# Editing a nanobody against a bacterial acylphosphatase

Target, a bacterial acylphosphatase: MVRIRTYLSGIVQGVGMRYYVSRLANRFDITGYVKNLPDGRVEIIAEGPENQIRTFLERIKKTPVGSIDNIETEWEPYKNEFTQFEVRF

Starting nanobody, numbered sequentially along the chain: QVQLQESGGGLVQAGGSLRLSCAASGSISSIFLMGWYRQAPGKQRELVAAILSSGSTGYANSVKGRFTISRDNAANTVYLQMNSLKPEDTAVYYCNVFNFLGEGDDADYWGQGTQVTVSS

Structure prediction before any mutation:
Amino acid sequence: MVRIRTYLSGIVQGVGMRYYVSRLANRFDITGYVKNLPDGRVEIIAEGPENQIRTFLERIKKTPVGSIDNIETEWEPYKNEFTQFEVRF
Amino acid sequence: QVQLQESGGGLVQAGGSLRLSCAASGSISSIFLMGWYRQAPGKQRELVAAILSSGSTGYANSVKGRFTISRDNAANTVYLQMNSLKPEDTAVYYCNVFNFLGEGDDADYWGQGTQVTVSS
Repeated sequence: MVRIRTYLSGIVQGVGMRYYVSRLANRFDITGYVKNLPDGRVEIIAEGPENQIRTFLERIKKTPVGSIDNIETEWEPYKNEFTQFEVRF
Repeated sequence: QVQLQESGGGLVQAGGSLRLSCAASGSISSIFLMGWYRQAPGKQRELVAAILSSGSTGYANSVKGRFTISRDNAANTVYLQMNSLKPEDTAVYYCNVFNFLGEGDDADYWGQGTQVTVSS
């Protein structure tokens, strides 16, 4: 089990990115959240099996919605912080 | 199963305006994203603007304040109002629809493109 903190930059707000990310996460054993940040980025906190987290990130890179200019991912110690994956506001 | 028809492209002088239209027919889901991409010669296709079924919008930084995307609520038609056009906006503009169908059945559709040429 691993934890990531990921930031998406580009045309990522207002284009269904949070909805896409949430639906994608629900296809995996992943918990956490996706949130729009005031600076225009999208924040993703996710916990789950490492192989599934890596596949999840690869799928996000190939998003059919929006346009991602940069992805920053920090790997953190697993905390078991979440029970589901949710969209936060 | 979605057909897209773009219109409104053409030749315009710098500083001028154009309005692109894209009419979608066929099976559009209740949750969808419609938008415009453009591709200039020798460049990669880039997202210009998009509008979600909810009405939320996103814009490329290069067009913010000059372009406005809108949608006809009664029809699956989107418009791109392009003001203060620059030669750098010259490209083929493609309409795109992405359907959020769920469970891996998501699908996107592309128009044939319309040429926009901005003369200096």

All structures and binding changes here were predicted by computer, not measured in the lab.

## L33F + L52Y + F98M + G102E

The binder's Leu33 packed against target Val15 and Val65, its Leu52 against Gly16 and its Phe98 against Pro64 and Val65, while its Gly102 grazed Arg23. Predicted affinity following these edits fell sharply from that of the starting design. No reliable pose emerged. Larger rings may have crowded the interface, but no single edit could be blamed.

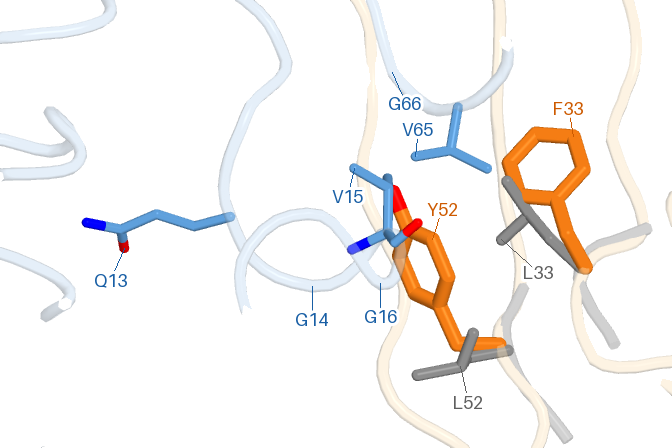
L52Y and L33F overlaid on the earlier pose near target Val15, Gly16 and Val65, with old side chains gray, new ones orange and target residues blue. Throughout, dashed lines are the polar contacts of just the one model drawn; the description keeps to bonds found in a majority of the models.

## G104D

Gly104, in the binder's CDR3, only brushed target Arg27. With aspartate there, the candidate roughly matched the starting design in predicted binding and was not kept. Despite the opposite charges, Asp104 also made only glancing contact with that arginine.

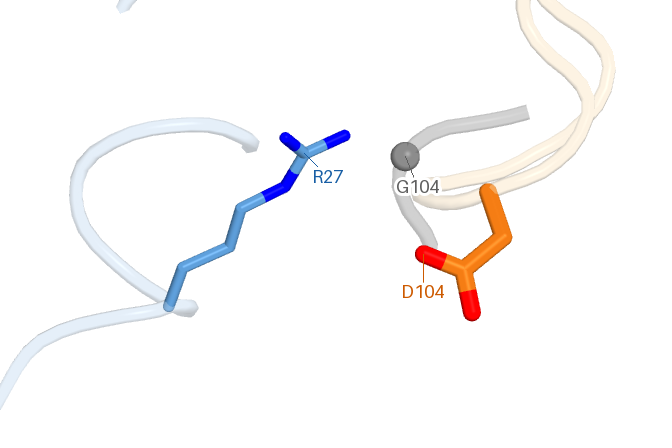
G104D with target Arg27.

## I31R

The binder's Ile31, in CDR1, rested against Tyr19 on a target helix. The I31R variant lost much of its predicted affinity and had no dependable pose. A flexible, charged side chain was probably a poor substitute for hydrophobic packing on that ring.

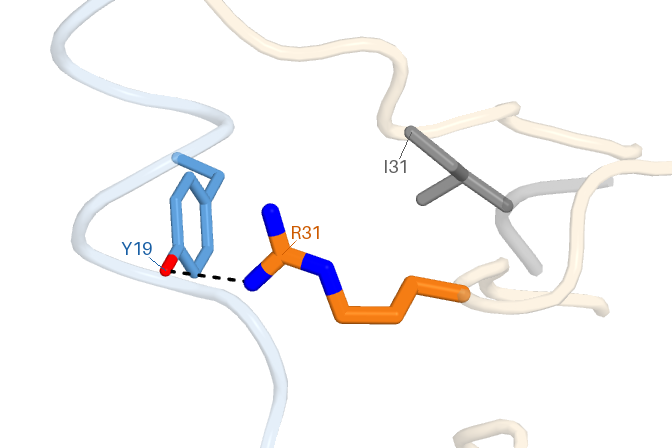
I31R with target Tyr19.

## L33Y + D105G + D106G + A107G

The binder's Leu33 sat on target Val15 and Val65, and its Asp106 formed a salt bridge with target Arg23. Its Asp105 and Ala107 had no steady contacts. Modelled affinity increased, making this candidate the best design so far.

The new Tyr33 retained both valine contacts and added a hydrogen bond to the backbone of target Gly66. The glycines made no lasting contact, so the salt bridge was gone. Tyrosine's combination of packing and hydrogen bonding was a plausible source of the gain, although a more flexible CDR3 could also have contributed.

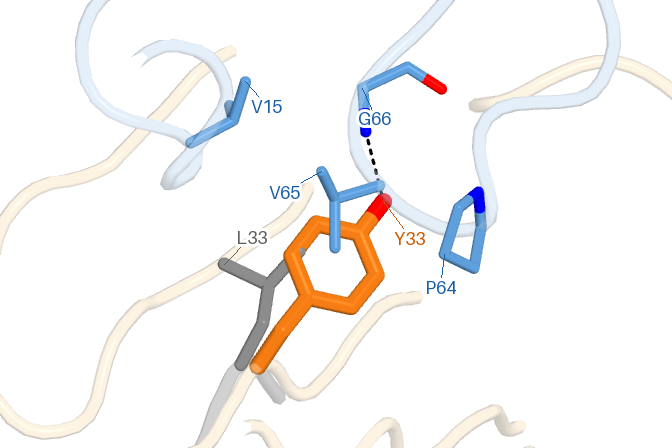
L33Y with target Val15, Val65 and Gly66.

## Y33N + T57S + Y59W + F98E

The binder's Tyr33 contacted target Val15, Val65 and Gly66, and its Phe98 lay against Tyr20, Pro64 and Val65. Its Thr57 and Tyr59 skimmed target Gly14 and Ile11, respectively. The best design so far remained much the better predicted binder, and the candidate had no credible pose. Swapping two rings for polar groups on a hydrophobic surface was the likeliest cause, though the edits were not separated.

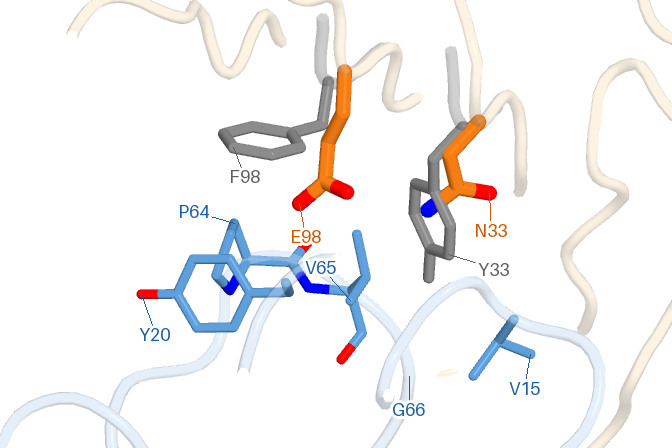
Y33N and F98E overlaid on the earlier pose near target Val15, Tyr20, Pro64 and Val65.

## Y33A

This edit removed the binder ring that covered target Val15 and Val65 and hydrogen-bonded to Gly66. The variant lost a great deal of computed affinity and could not be placed with confidence. Alanine was presumably too short to bridge the valines, and it had no hydroxyl for the backbone.

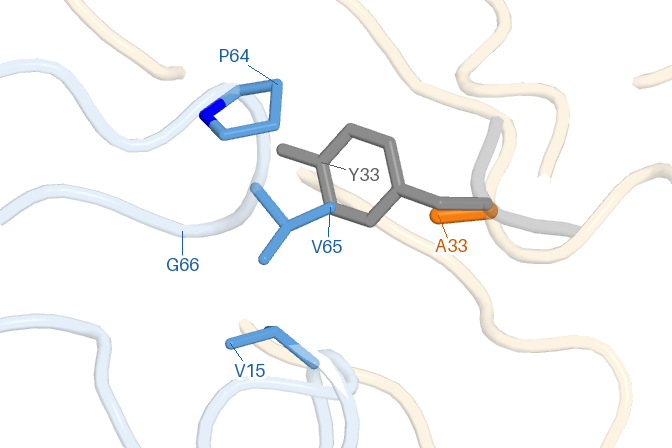
Y33A overlaid on the earlier pose near target Val15, Val65 and Gly66.

## Y33D

Aspartate replaced the binder's Tyr33 opposite the same target valines and glycine. Predicted affinity dropped far below that of the best design so far, with no trustworthy pose. Burying a charge against valines is costly, and a carboxylate would probably not have reproduced tyrosine's hydrogen bond.

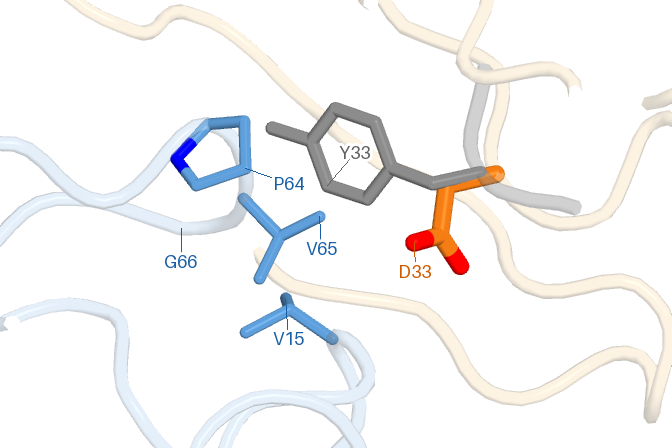
Y33D overlaid on the earlier pose near target Val15, Val65 and Gly66.

## I31T + Y33E + T57N + F98Q

The binder's Ile31 packed on target Tyr19, and its Thr57 grazed Gly14. Its Tyr33 and Phe98 together covered target Val15, Tyr20, Pro64 and Val65. The best design so far was predicted to bind far better than this candidate, whose pose was uncertain. Making several packing residues polar at once probably stripped away too much hydrophobic contact.

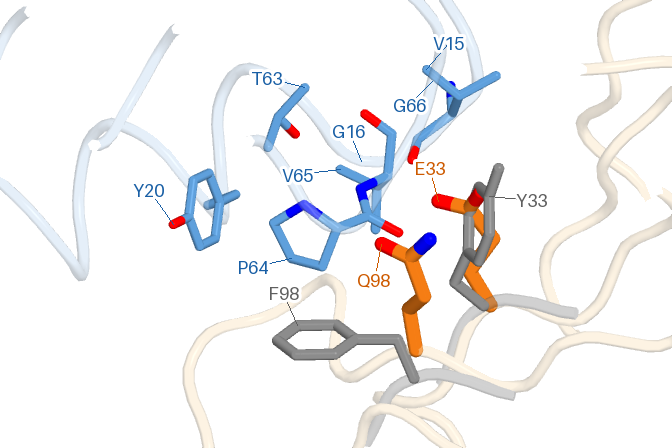
Y33E and F98Q overlaid on the earlier pose near target Val15, Tyr20, Pro64 and Val65.

## G58W

Gly58, in the binder's CDR2, lightly touched target Ile11 and Val15. The G58W variant suffered a large loss of predicted affinity and yielded no reliable pose. Those hydrophobic neighbors might have suited tryptophan chemically, but there was probably no room for it. A lightly touching glycine need not mark an empty pocket.

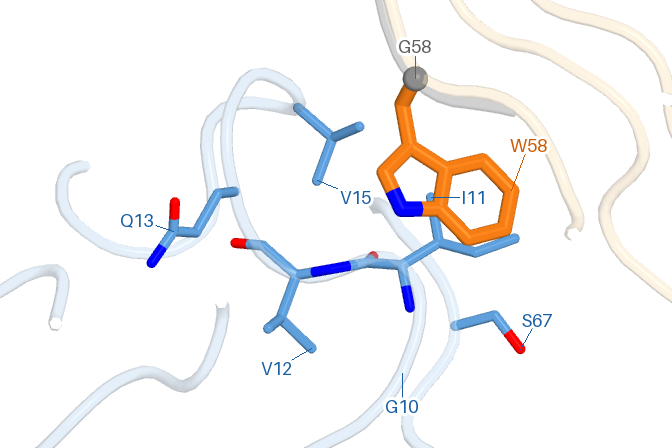
G58W overlaid on the earlier pose near target Ile11 and Val15.

## I31F

Phenylalanine replaced the binder's Ile31, which packed against target Tyr19. Computed affinity rose, and this candidate became the best design so far. Phe31 still packed on Tyr19, perhaps more favorably with its broad aromatic face. The binder's Glu103 also gained a salt bridge to target Arg23, so the benefit may not have been purely local.

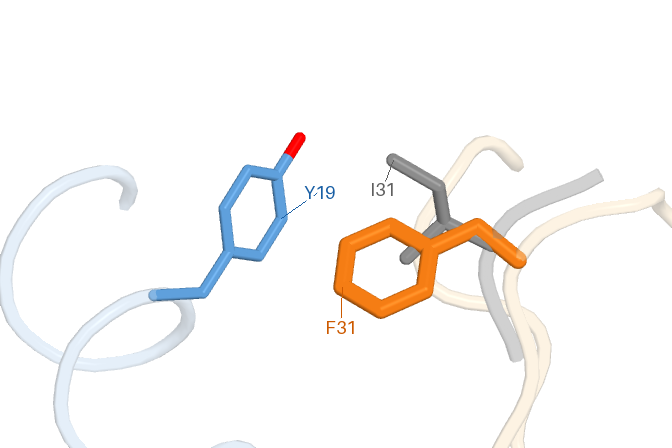
I31F with target Tyr19.

## Y33M

Methionine took the place of the binder's Tyr33, which lay on target Val15 and Val65 and bonded to Gly66. The best design so far stayed well ahead in predicted binding, and the candidate had no convincing pose. Hydrophobicity alone seemed insufficient. Methionine lacks tyrosine's hydroxyl and is more flexible than either tyrosine or the original leucine.

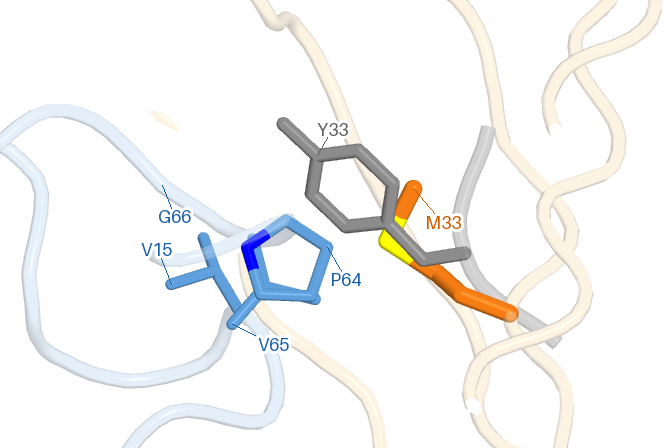
Y33M with target Val15, Val65 and Gly66.

## G104D with Tyr33 and Phe31 in the binder

In this background, the binder's Gly104 had no steady target contact. The variant kept about the same predicted affinity and was not carried forward. Asp104 formed a salt bridge with target Arg27, but the bridge from binder Glu103 to target Arg23 disappeared. The two changes may have cancelled, or neither bridge may have been worth much.

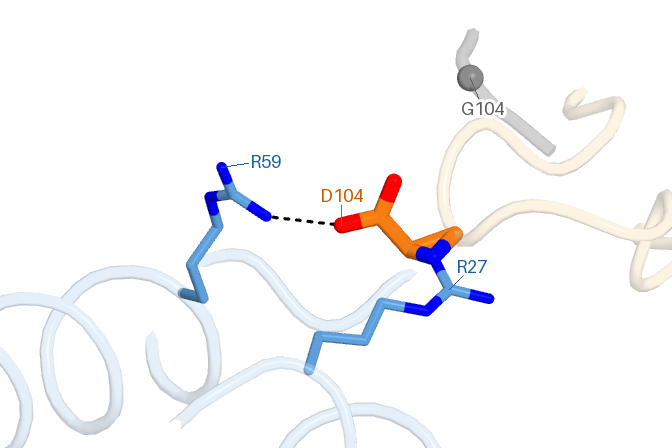
G104D with target Arg27 and Arg59, the old binder overlaid on the new pose.

## D108L

Asp108, in the binder's CDR3, made no lasting contact with the target. Modelled affinity increased with leucine there, giving a new best design so far. Leu108 packed against target Pro64, which binder Phe98 also touched. Trading an unengaged charge for a nonpolar side chain probably extended the hydrophobic interface.

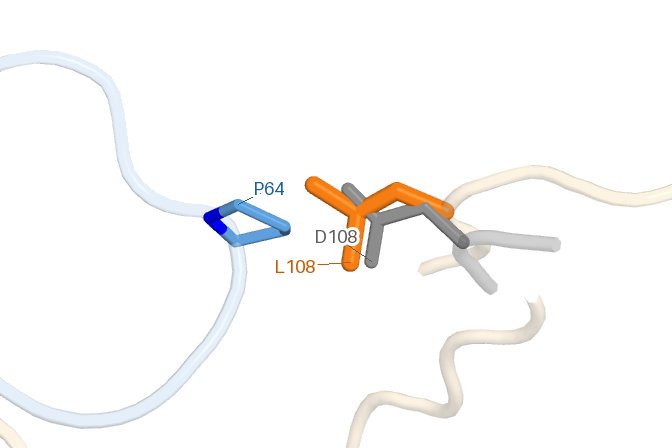
D108L with target Pro64.

## S56H + Y59F + F98Y + L101F

The binder's Ser56 hydrogen-bonded to the backbone of target Gly14, and its Phe98 packed on Pro64 and Val65. Its Tyr59 and Leu101 just reached target Ile11 and Arg23, respectively. The best design so far remained the better predicted binder.

In the candidate, His56 merely brushed target Gly14. Tyr98 added packing on target Tyr20, while Phe59 and Phe101 made only marginal contacts. The lost hydrogen bond was a reasonable suspect, but that edit was never tried alone.

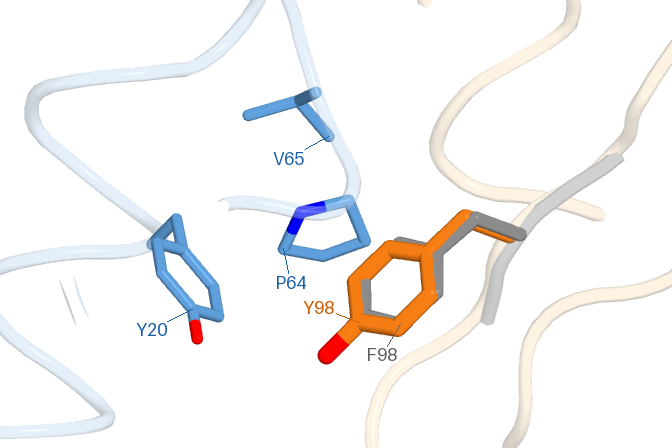
F98Y with target Tyr20, Pro64 and Val65.

## F98L

The binder's Phe98 spanned target Pro64 and Val65. The F98L variant lost predicted affinity by a wide margin. Leu98 still packed on the proline but no longer on the valine, suggesting that this position needed the reach of an aromatic ring.

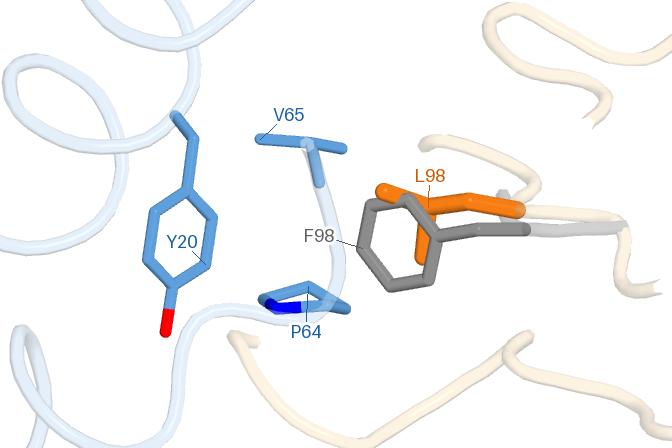
F98L with target Tyr20, Pro64 and Val65.

## E103D

The binder's Glu103 formed a salt bridge with target Arg23. Computed affinity was about maintained following E103D, and the best design so far stayed unchanged. The shorter Asp103 had no steady target contact, so the bridge apparently contributed little. That is common for ion pairs that compete with water.

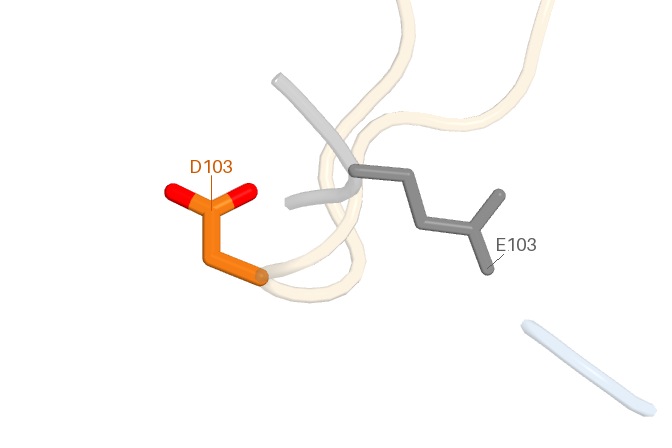
E103D, with the old binder overlaid on the new pose and no target residue near enough to draw.

## F32L

Phe32, in the binder's CDR1, packed against target Gly16 and Tyr19. The best design so far was predicted to bind much better than this candidate. Leu32 held on to Tyr19 but lost Gly16, and binder Phe100 stopped packing on target Arg23. The flat ring probably fitted closely over the glycine and may have helped position CDR3.

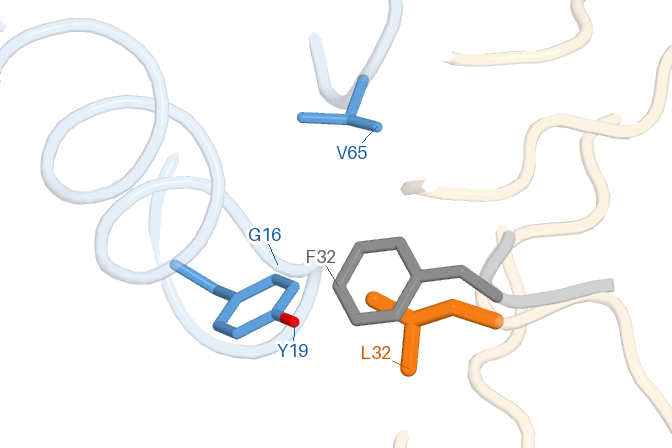
F32L with target Gly16 and Tyr19.

## What the predictions favored

The best design overall carried I31F + L33Y + D105G + D106G + A107G + D108L. It had a confidently modelled interface and was predicted to bind far better than the starting nanobody.

Final sequence: QVQLQESGGGLVQAGGSLRLSCAASGSISSFFYMGWYRQAPGKQRELVAAILSSGSTGYANSVKGRFTISRDNAANTVYLQMNSLKPEDTAVYYCNVFNFLGEGGGGLYWGQGTQVTVSS

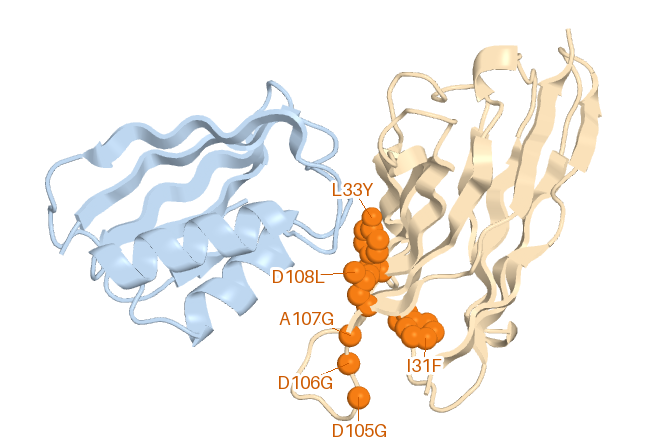
The final complex, with the target pale blue, the binder pale orange and side chains that differ from the start as orange spheres.

The predictions favored aromatic and hydrophobic cover for the target's loops and for its helical Tyr19 and Tyr20. Tyrosine suited binder position 33, where it packed on target Val15 and Val65 and bonded to the Gly66 backbone. Phenylalanine beat leucine at binder position 32, over target Gly16 and Tyr19, and at 98, over target Pro64 and Val65. It also beat isoleucine at binder position 31, while leucine at 108 added packing on target Pro64.

The binder's Leu47 supported the interface against target Ile11, Gly66 and Ser67, as did its Leu52 against Val15 and Gly16, its Phe100 against Tyr19, Tyr20 and Arg23, and its Ser56 through the bond to Gly14. None of these was varied alone.

Salt bridges to target Arg23 and Arg27 came and went with little apparent effect. The predictions argued against arginine at binder position 31, small, charged or flexible replacements at 33, shrinking the rings at 32 and 98, and a bulky side chain in place of Gly58.